Engineer: What surface does this minibinder cover on its target, a MarR family transcriptional regulator from Chryseolinea?

Target sequence: MKIHKEFLETMLHRRSIPATPLRLRVLQCIFEYTEYFTAEQVARNLGRTEKVDSAHVSNILTQFNRSGLITRVEDEEVNMRRPGRKIKKYIWLHQYLRRISQRTSYVPIN

Starting binder: SKEEDFFDEFEKVLKEAYKAAKEIEKLEKEFEKSPGDDPEAIKEFRKIKKKLKKIEKKLANHMRFLFEPFLEPEEEEEEEEQ

Computed backbone of the complex, before any changes:
Amino acid sequence: MKIHKEFLETMLHRRSIPATPLRLRVLQCIFEYTEYFTAEQVARNLGRTEKVDSAHVSNILTQFNRSGLITRVEDEEVNMRRPGRKIKKYIWLHQYLRRISQRTSYVPIN
Amino acid sequence: SKEEDFFDEFEKVLKEAYKAAKEIEKLEKEFEKSPGDDPEAIKEFRKIKKKLKKIEKKLANHMRFLFEPFLEPEEEEEEEEQ
Repeated sequence: MKIHKEFLETMLHRRSIPATPLRLRVLQCIFEYTEYFTAEQVARNLGRTEKVDSAHVSNILTQFNRSGLITRVEDEEVNMRRPGRKIKKYIWLHQYLRRISQRTSYVPIN
Repeated sequence: SKEEDFFDEFEKVLKEAYKAAKEIEKLEKEFEKSPGDDPEAIKEFRKIKKKLKKIEKKLANHMRFLFEPFLEPEEEEEEEEQ
């Protein structure tokens, strides 16, 4: 299933992000994820039809994260042992909020 | 226009969601540093999680709306598609 290009363009433009072809492809791709995803996974998926640099995708996902569209997950254990050596994971903000609201870790909220 | 109203509300909900997510992350870190059974802190945590639940529903609605103008006359996607 595919979202209209003009909707994707509007989503990016409202966040002051240029709607380049690669950014639109990345945005379309990540709509299919309901779990965590990485730049490598997205780049691999997009690379099925056109070669894509995972470092470029990583920069784009960082931009989407800074705009509030997706959120980044950090591993505290990795940070304590090898700062800066963790794999960046992202998730859609609504999926992240759903997971937080269902979490039963140290406070029984739900 | 209706499209402009949709995206205006979408941006507002996104800002609310981002702010709420940051609030809960801050509380979770404070809980880790002082793992006490403070009833007031737990009460505040529950209030914020209820707020998150409402915001999550609003945001999920907006995300779903992006798909629905796109859907052909077939049935809407179910959870299995993910």

Analyst: Its two helices span the target's N-terminal region, a patch around target G68, and the target's C-terminal helix and tail. Residues belong to the binder unless I call them the target's. All structures and binding outcomes here are computed, not measured.

Engineer: Does a variant with F7V, L14F and F31Y outperform the starting design?

Analyst: No, it is predicted to underperform. In the starting design, F7 rests against target F7, T10, M11 and R14, L14 only grazes the target, and F31 meets target Y106 and V107. Valine probably covers less than F7 does, but the variant has no reliable pose to confirm that.

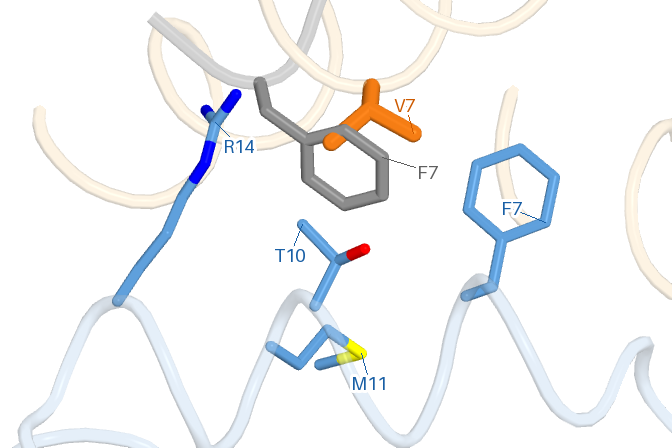
F7V beside target F7, T10, M11 and R14, with the old side chain gray, the new one orange and target residues blue. The close-ups each come from a single predicted structure, whose polar contacts are dashed; the text follows the consensus of the predictions, so the two can differ.

Engineer: Do D8S, F70V and Q82N together gain affinity?

Analyst: No, they reduce predicted affinity. Serine lacks the charge for D8's salt bridge to target R14, a plausible cost, while F70 and Q82 contribute little contact to begin with. The new placement is uncertain.

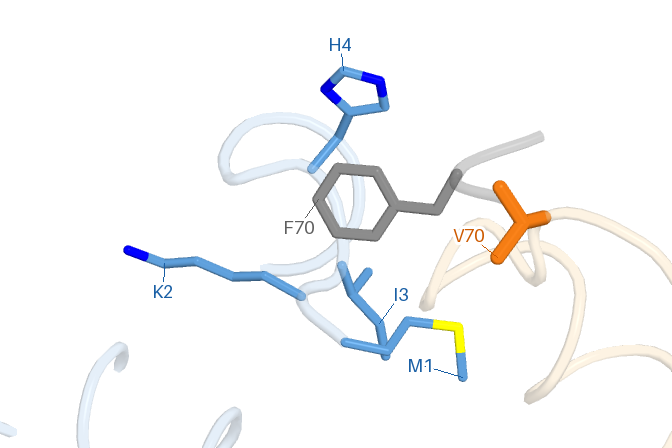
F70V laid onto the earlier pose, near target M1, K2, I3 and H4.

Engineer: If we introduce E11S, K49Q and F70H, should the binder improve?

Analyst: No, expect a decline. E11 pairs with target R15, and K49 hydrogen-bonds to the backbone of target I100 and R103. Both replacements remove a charge and may weaken those links, though no dependable pose emerges.

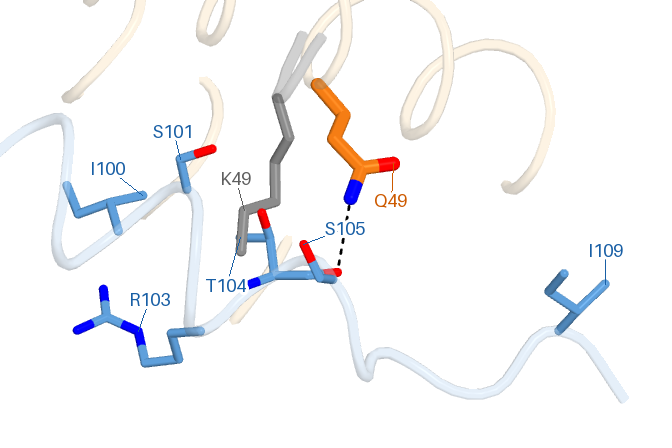
K49Q near target I100, S101, R103, T104, S105 and I109.

Engineer: Would L14H, F45I and F70L hurt how the binder sticks?

Analyst: No, likely no real effect. H14 adds a hydrogen bond to the target's G68 backbone, which leucine's side chain cannot make. I45 meets target Y106 instead of V107, and L70 settles against target I3, H4 and F7. These contacts bring no net predicted gain, so the starting design remains the running best.

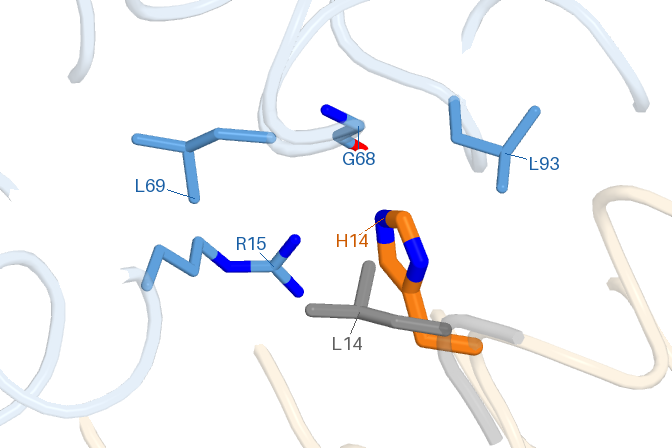
L14H beside target R15, G68, L69 and L93.

Engineer: Do M63R, L66A and F67Y impair binding?

Analyst: Yes, predicted binding is severely impaired. M63, L66 and F67 all lean on target F31, and M63 also reaches target W92 and H94. Burying a charge or shrinking L66 could disrupt this cluster, but the variant's pose is too uncertain to tell.

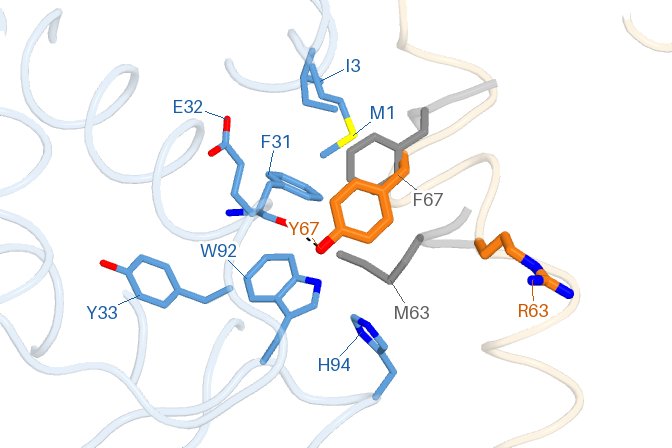
F67Y and M63R near target M1, I3, F31, W92 and H94.

Engineer: Does the variant with F31Y, M63R and Q82I outperform the running best?

Analyst: No, it is predicted to underperform, with no trustworthy pose. Arginine again replaces a methionine that sits among target aromatic rings, a plausible mismatch. However, F31Y also recurs from a losing trial, adding a hydroxyl by the target's tail. Q82 has no lasting contact to lose.

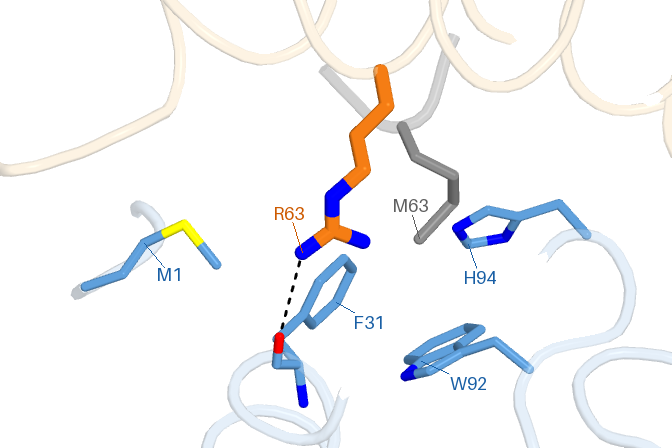
M63R near target M1, F31, W92 and H94.

Engineer: Are E11N, R46Y and F67Y a gain in affinity?

Analyst: No, modelled affinity falls. Asparagine cannot keep E11's salt bridge to target R15, and tyrosine adds a hydroxyl where F67 meets target M1, I3 and F31. R46 only brushes the target's tail. Without a settled pose, the cause stays open.

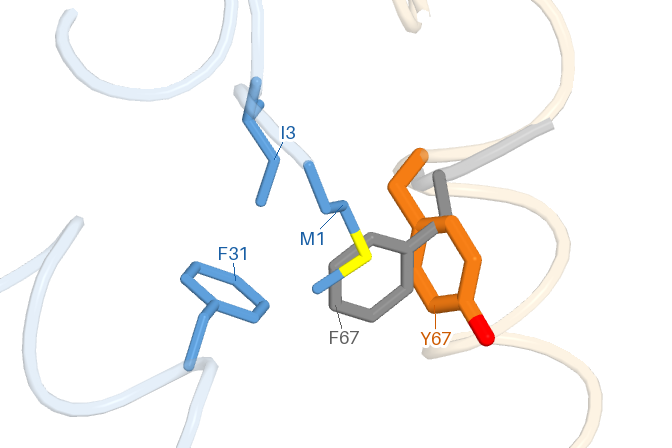
F67Y near target M1, I3 and F31.

Engineer: Should we expect improvement from L14H, I24V and L52I?

Analyst: Yes, improvement is expected, and this becomes the running best. H14 hydrogen-bonds to the target's G68 backbone and touches target L93. V24 keeps the contact with target I100, while I52 keeps target L97 and adds target S101. L14H also appears in the neutral trial, so the gain may depend on how the branched side chains fit the target's helix.

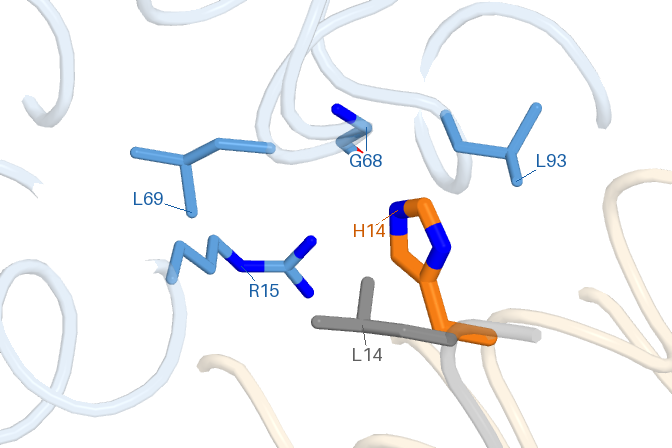
L14H beside target R15, G68, L69 and L93.

Engineer: Would F7V, Y18D and K49H hurt binding?

Analyst: Yes, they are predicted to hurt badly. In the running best, Y18 and K49 make only glancing contact, whereas F7 fits closely against the target's first helix. Losing that ring is a suspect, as is a new charge near target L93, but the variant cannot be placed reliably.

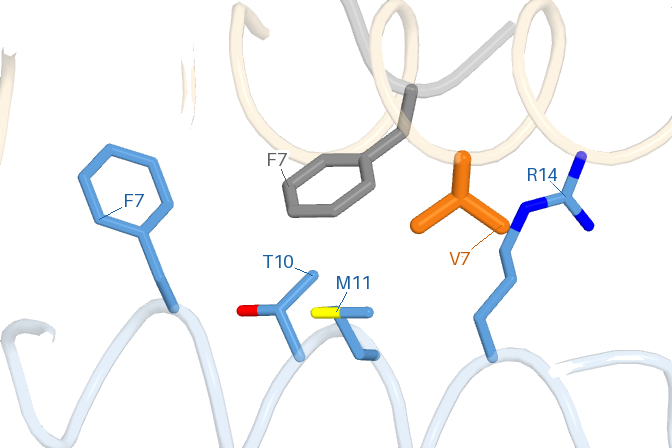
F7V near target F7, T10, M11 and R14.

Engineer: Do E28L, F31Y and L59M impair binding?

Analyst: Yes, predicted binding drops sharply. L28 still touches target R103 but loses the salt bridge, which E32 takes up. Y31 moves from target Y106 to V107, M59 keeps target L93 and H94, and E56 leaves target L97. These modest changes don't readily explain so large a fall.

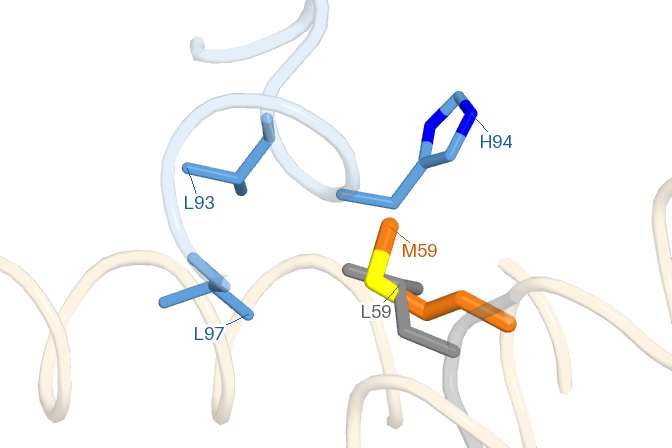
L59M beside target L93, H94 and L97.

Engineer: Does a variant with D37V, K49R and I55N outperform the running best?

Analyst: No, it is predicted to do far worse, and its pose is unresolved. D37, K49 and I55 only skim the target, so their contacts explain little. Asparagine in place of the hydrophobic I55 might destabilize the binder's second helix.

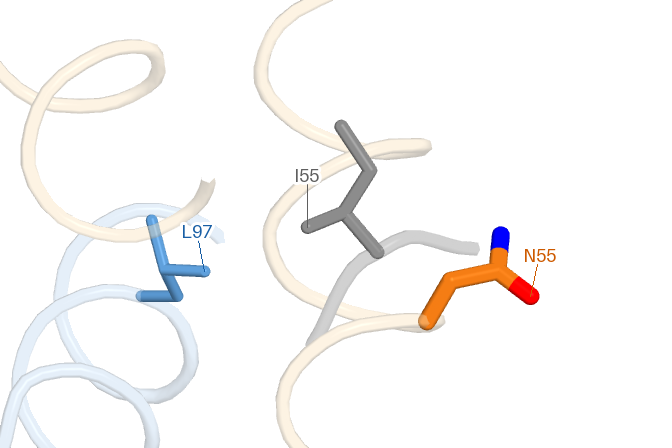
I55N laid onto the earlier pose, near target L97.

Engineer: Do E3F, E11D and F67K gain affinity?

Analyst: Yes, predicted affinity improves, and all three carry forward. E3 has no stable contact, but F3 lies against target E6, F7 and T10. D11 forms salt bridges with target R14 and R15, where E11 reaches only R15. K67 keeps target F31 and trades target F7 for M1 and I3, perhaps using its long carbon chain, while L66 picks up target F7. Better coverage of the target's first helix plausibly helps, though no edit is isolated.

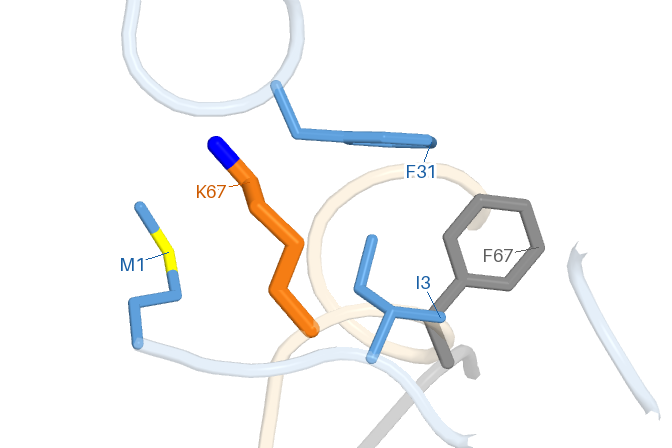
F67K near target M1, I3 and F31, with the old binder laid onto the new pose.

Engineer: If we introduce A21L and E25A, should the binder improve?

Analyst: Yes, expect improvement, making this the running best. L21 extends alanine's contact with target Y96 to target L97, while A25 gives up glutamate's hydrogen bond to target Y96. F10 gains target L69, and Y18 takes over from H14 in bonding to the target's G68 backbone. V24 and F45 lose touch with target I100 and V107, respectively. Fuller hydrophobic packing may outweigh the losses.

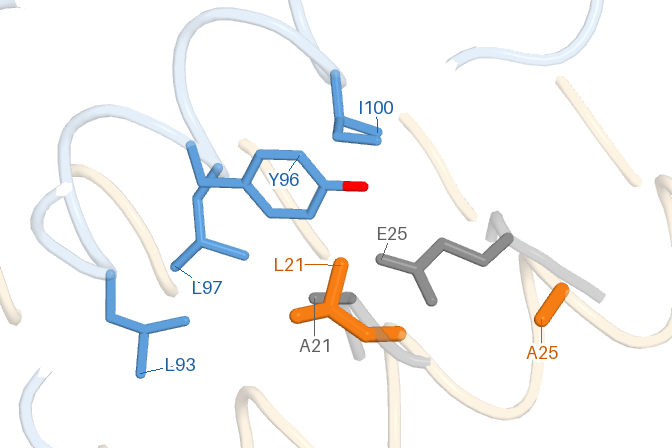
A21L and E25A near target L93, Y96, L97 and I100.

Engineer: Would F45K, L59F and F70M hurt binding?

Analyst: Yes, they are predicted to hurt a great deal. K45 leaves target Y106 for T104, and F59 keeps target H94 but loses L93. M70 gains target I3, yet F3, F10 and A17 each lose contact. The bulkier ring at 59 may fit poorly, and lysine may be a poor substitute for F45's ring.

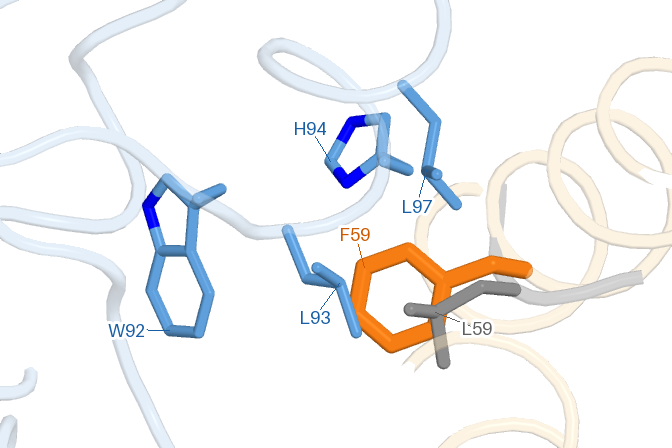
L59F beside target W92, L93, H94 and L97.

Engineer: Do E28P, K49N and L59K impair binding?

Analyst: Yes, modelled binding is heavily impaired. P28 loses the salt bridge to target R103 and may distort the binder's helix. N49 trades target S101 and the R103 backbone for target T104, and K59 loses target L93. H14 regains its hydrogen bond to target G68, evidently not enough to compensate.

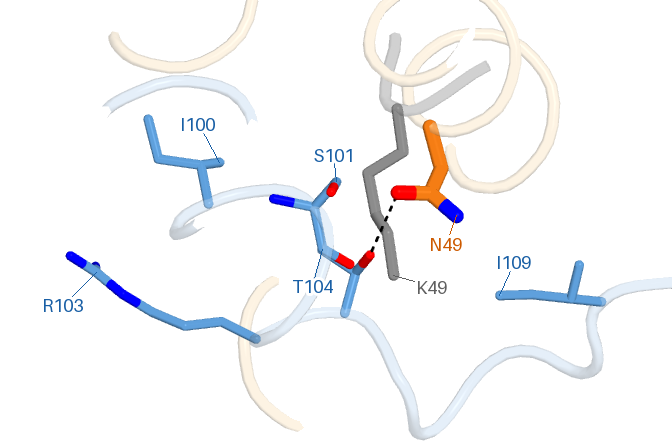
K49N near target I100, S101, R103, T104 and I109.

Engineer: Does the variant with F7V and F45K outperform the running best?

Analyst: No, it is predicted to fall far short. V7 loses target M11, and K45 loses target Y106 without finding a stable partner. The binder shifts, and although E4 gains a salt bridge to target R14, F3, F10 and Y18 shed contacts. Removing rings at both ends of the interface probably loosens the fit.

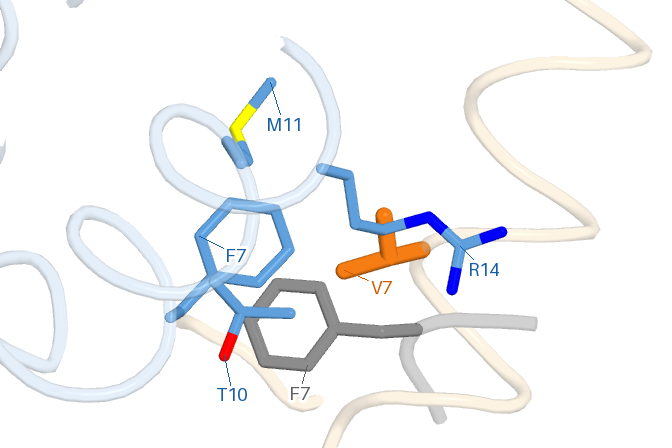
F7V beside target F7, T10, M11 and R14.

Engineer: Which design is best overall?

Analyst: The one carrying E3F, E11D, L14H, A21L, I24V, E25A, L52I and F67K. It is predicted to bind far better than the start, with a confidently modelled interface.

Final binder: SKFEDFFDEFDKVHKEAYKALKEVAKLEKEFEKSPGDDPEAIKEFRKIKKKIKKIEKKLANHMRFLKEPFLEPEEEEEEEEQ

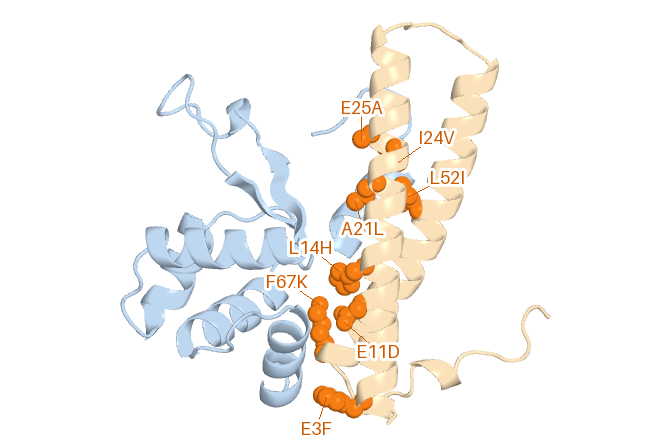
The whole final complex, with the target pale blue, the binder pale orange and side chains that differ from the start as orange spheres.

Engineer: What does this target want from a binder?

Analyst: Along the target's first helix, the predictions favor aromatic rings at binder positions 3, 7 and 10, with acids at 8 and 11 facing target R14 and R15. In the middle, they favor H14 against target L93, Y18 bonding to the backbone of target G68 and I70, and aliphatic L21, I52 and L59 along target L93 to I100. M63, L66 and the long chain of K67 cover target F31. Toward the tail, they favor E28 and E56 pairing with target R103 and R98, respectively, K49 bonding to the target's backbone, and a hydrophobic residue at 45 against target Y106.

The predictions disfavor shrinking F7, removing the charge at 8, 11 or 28, replacing K49 or L59, putting a positive charge at 45 or 63, and using tyrosine at 31 or 67. Each of those changes comes bundled with others, so these are patterns to avoid rather than isolated effects.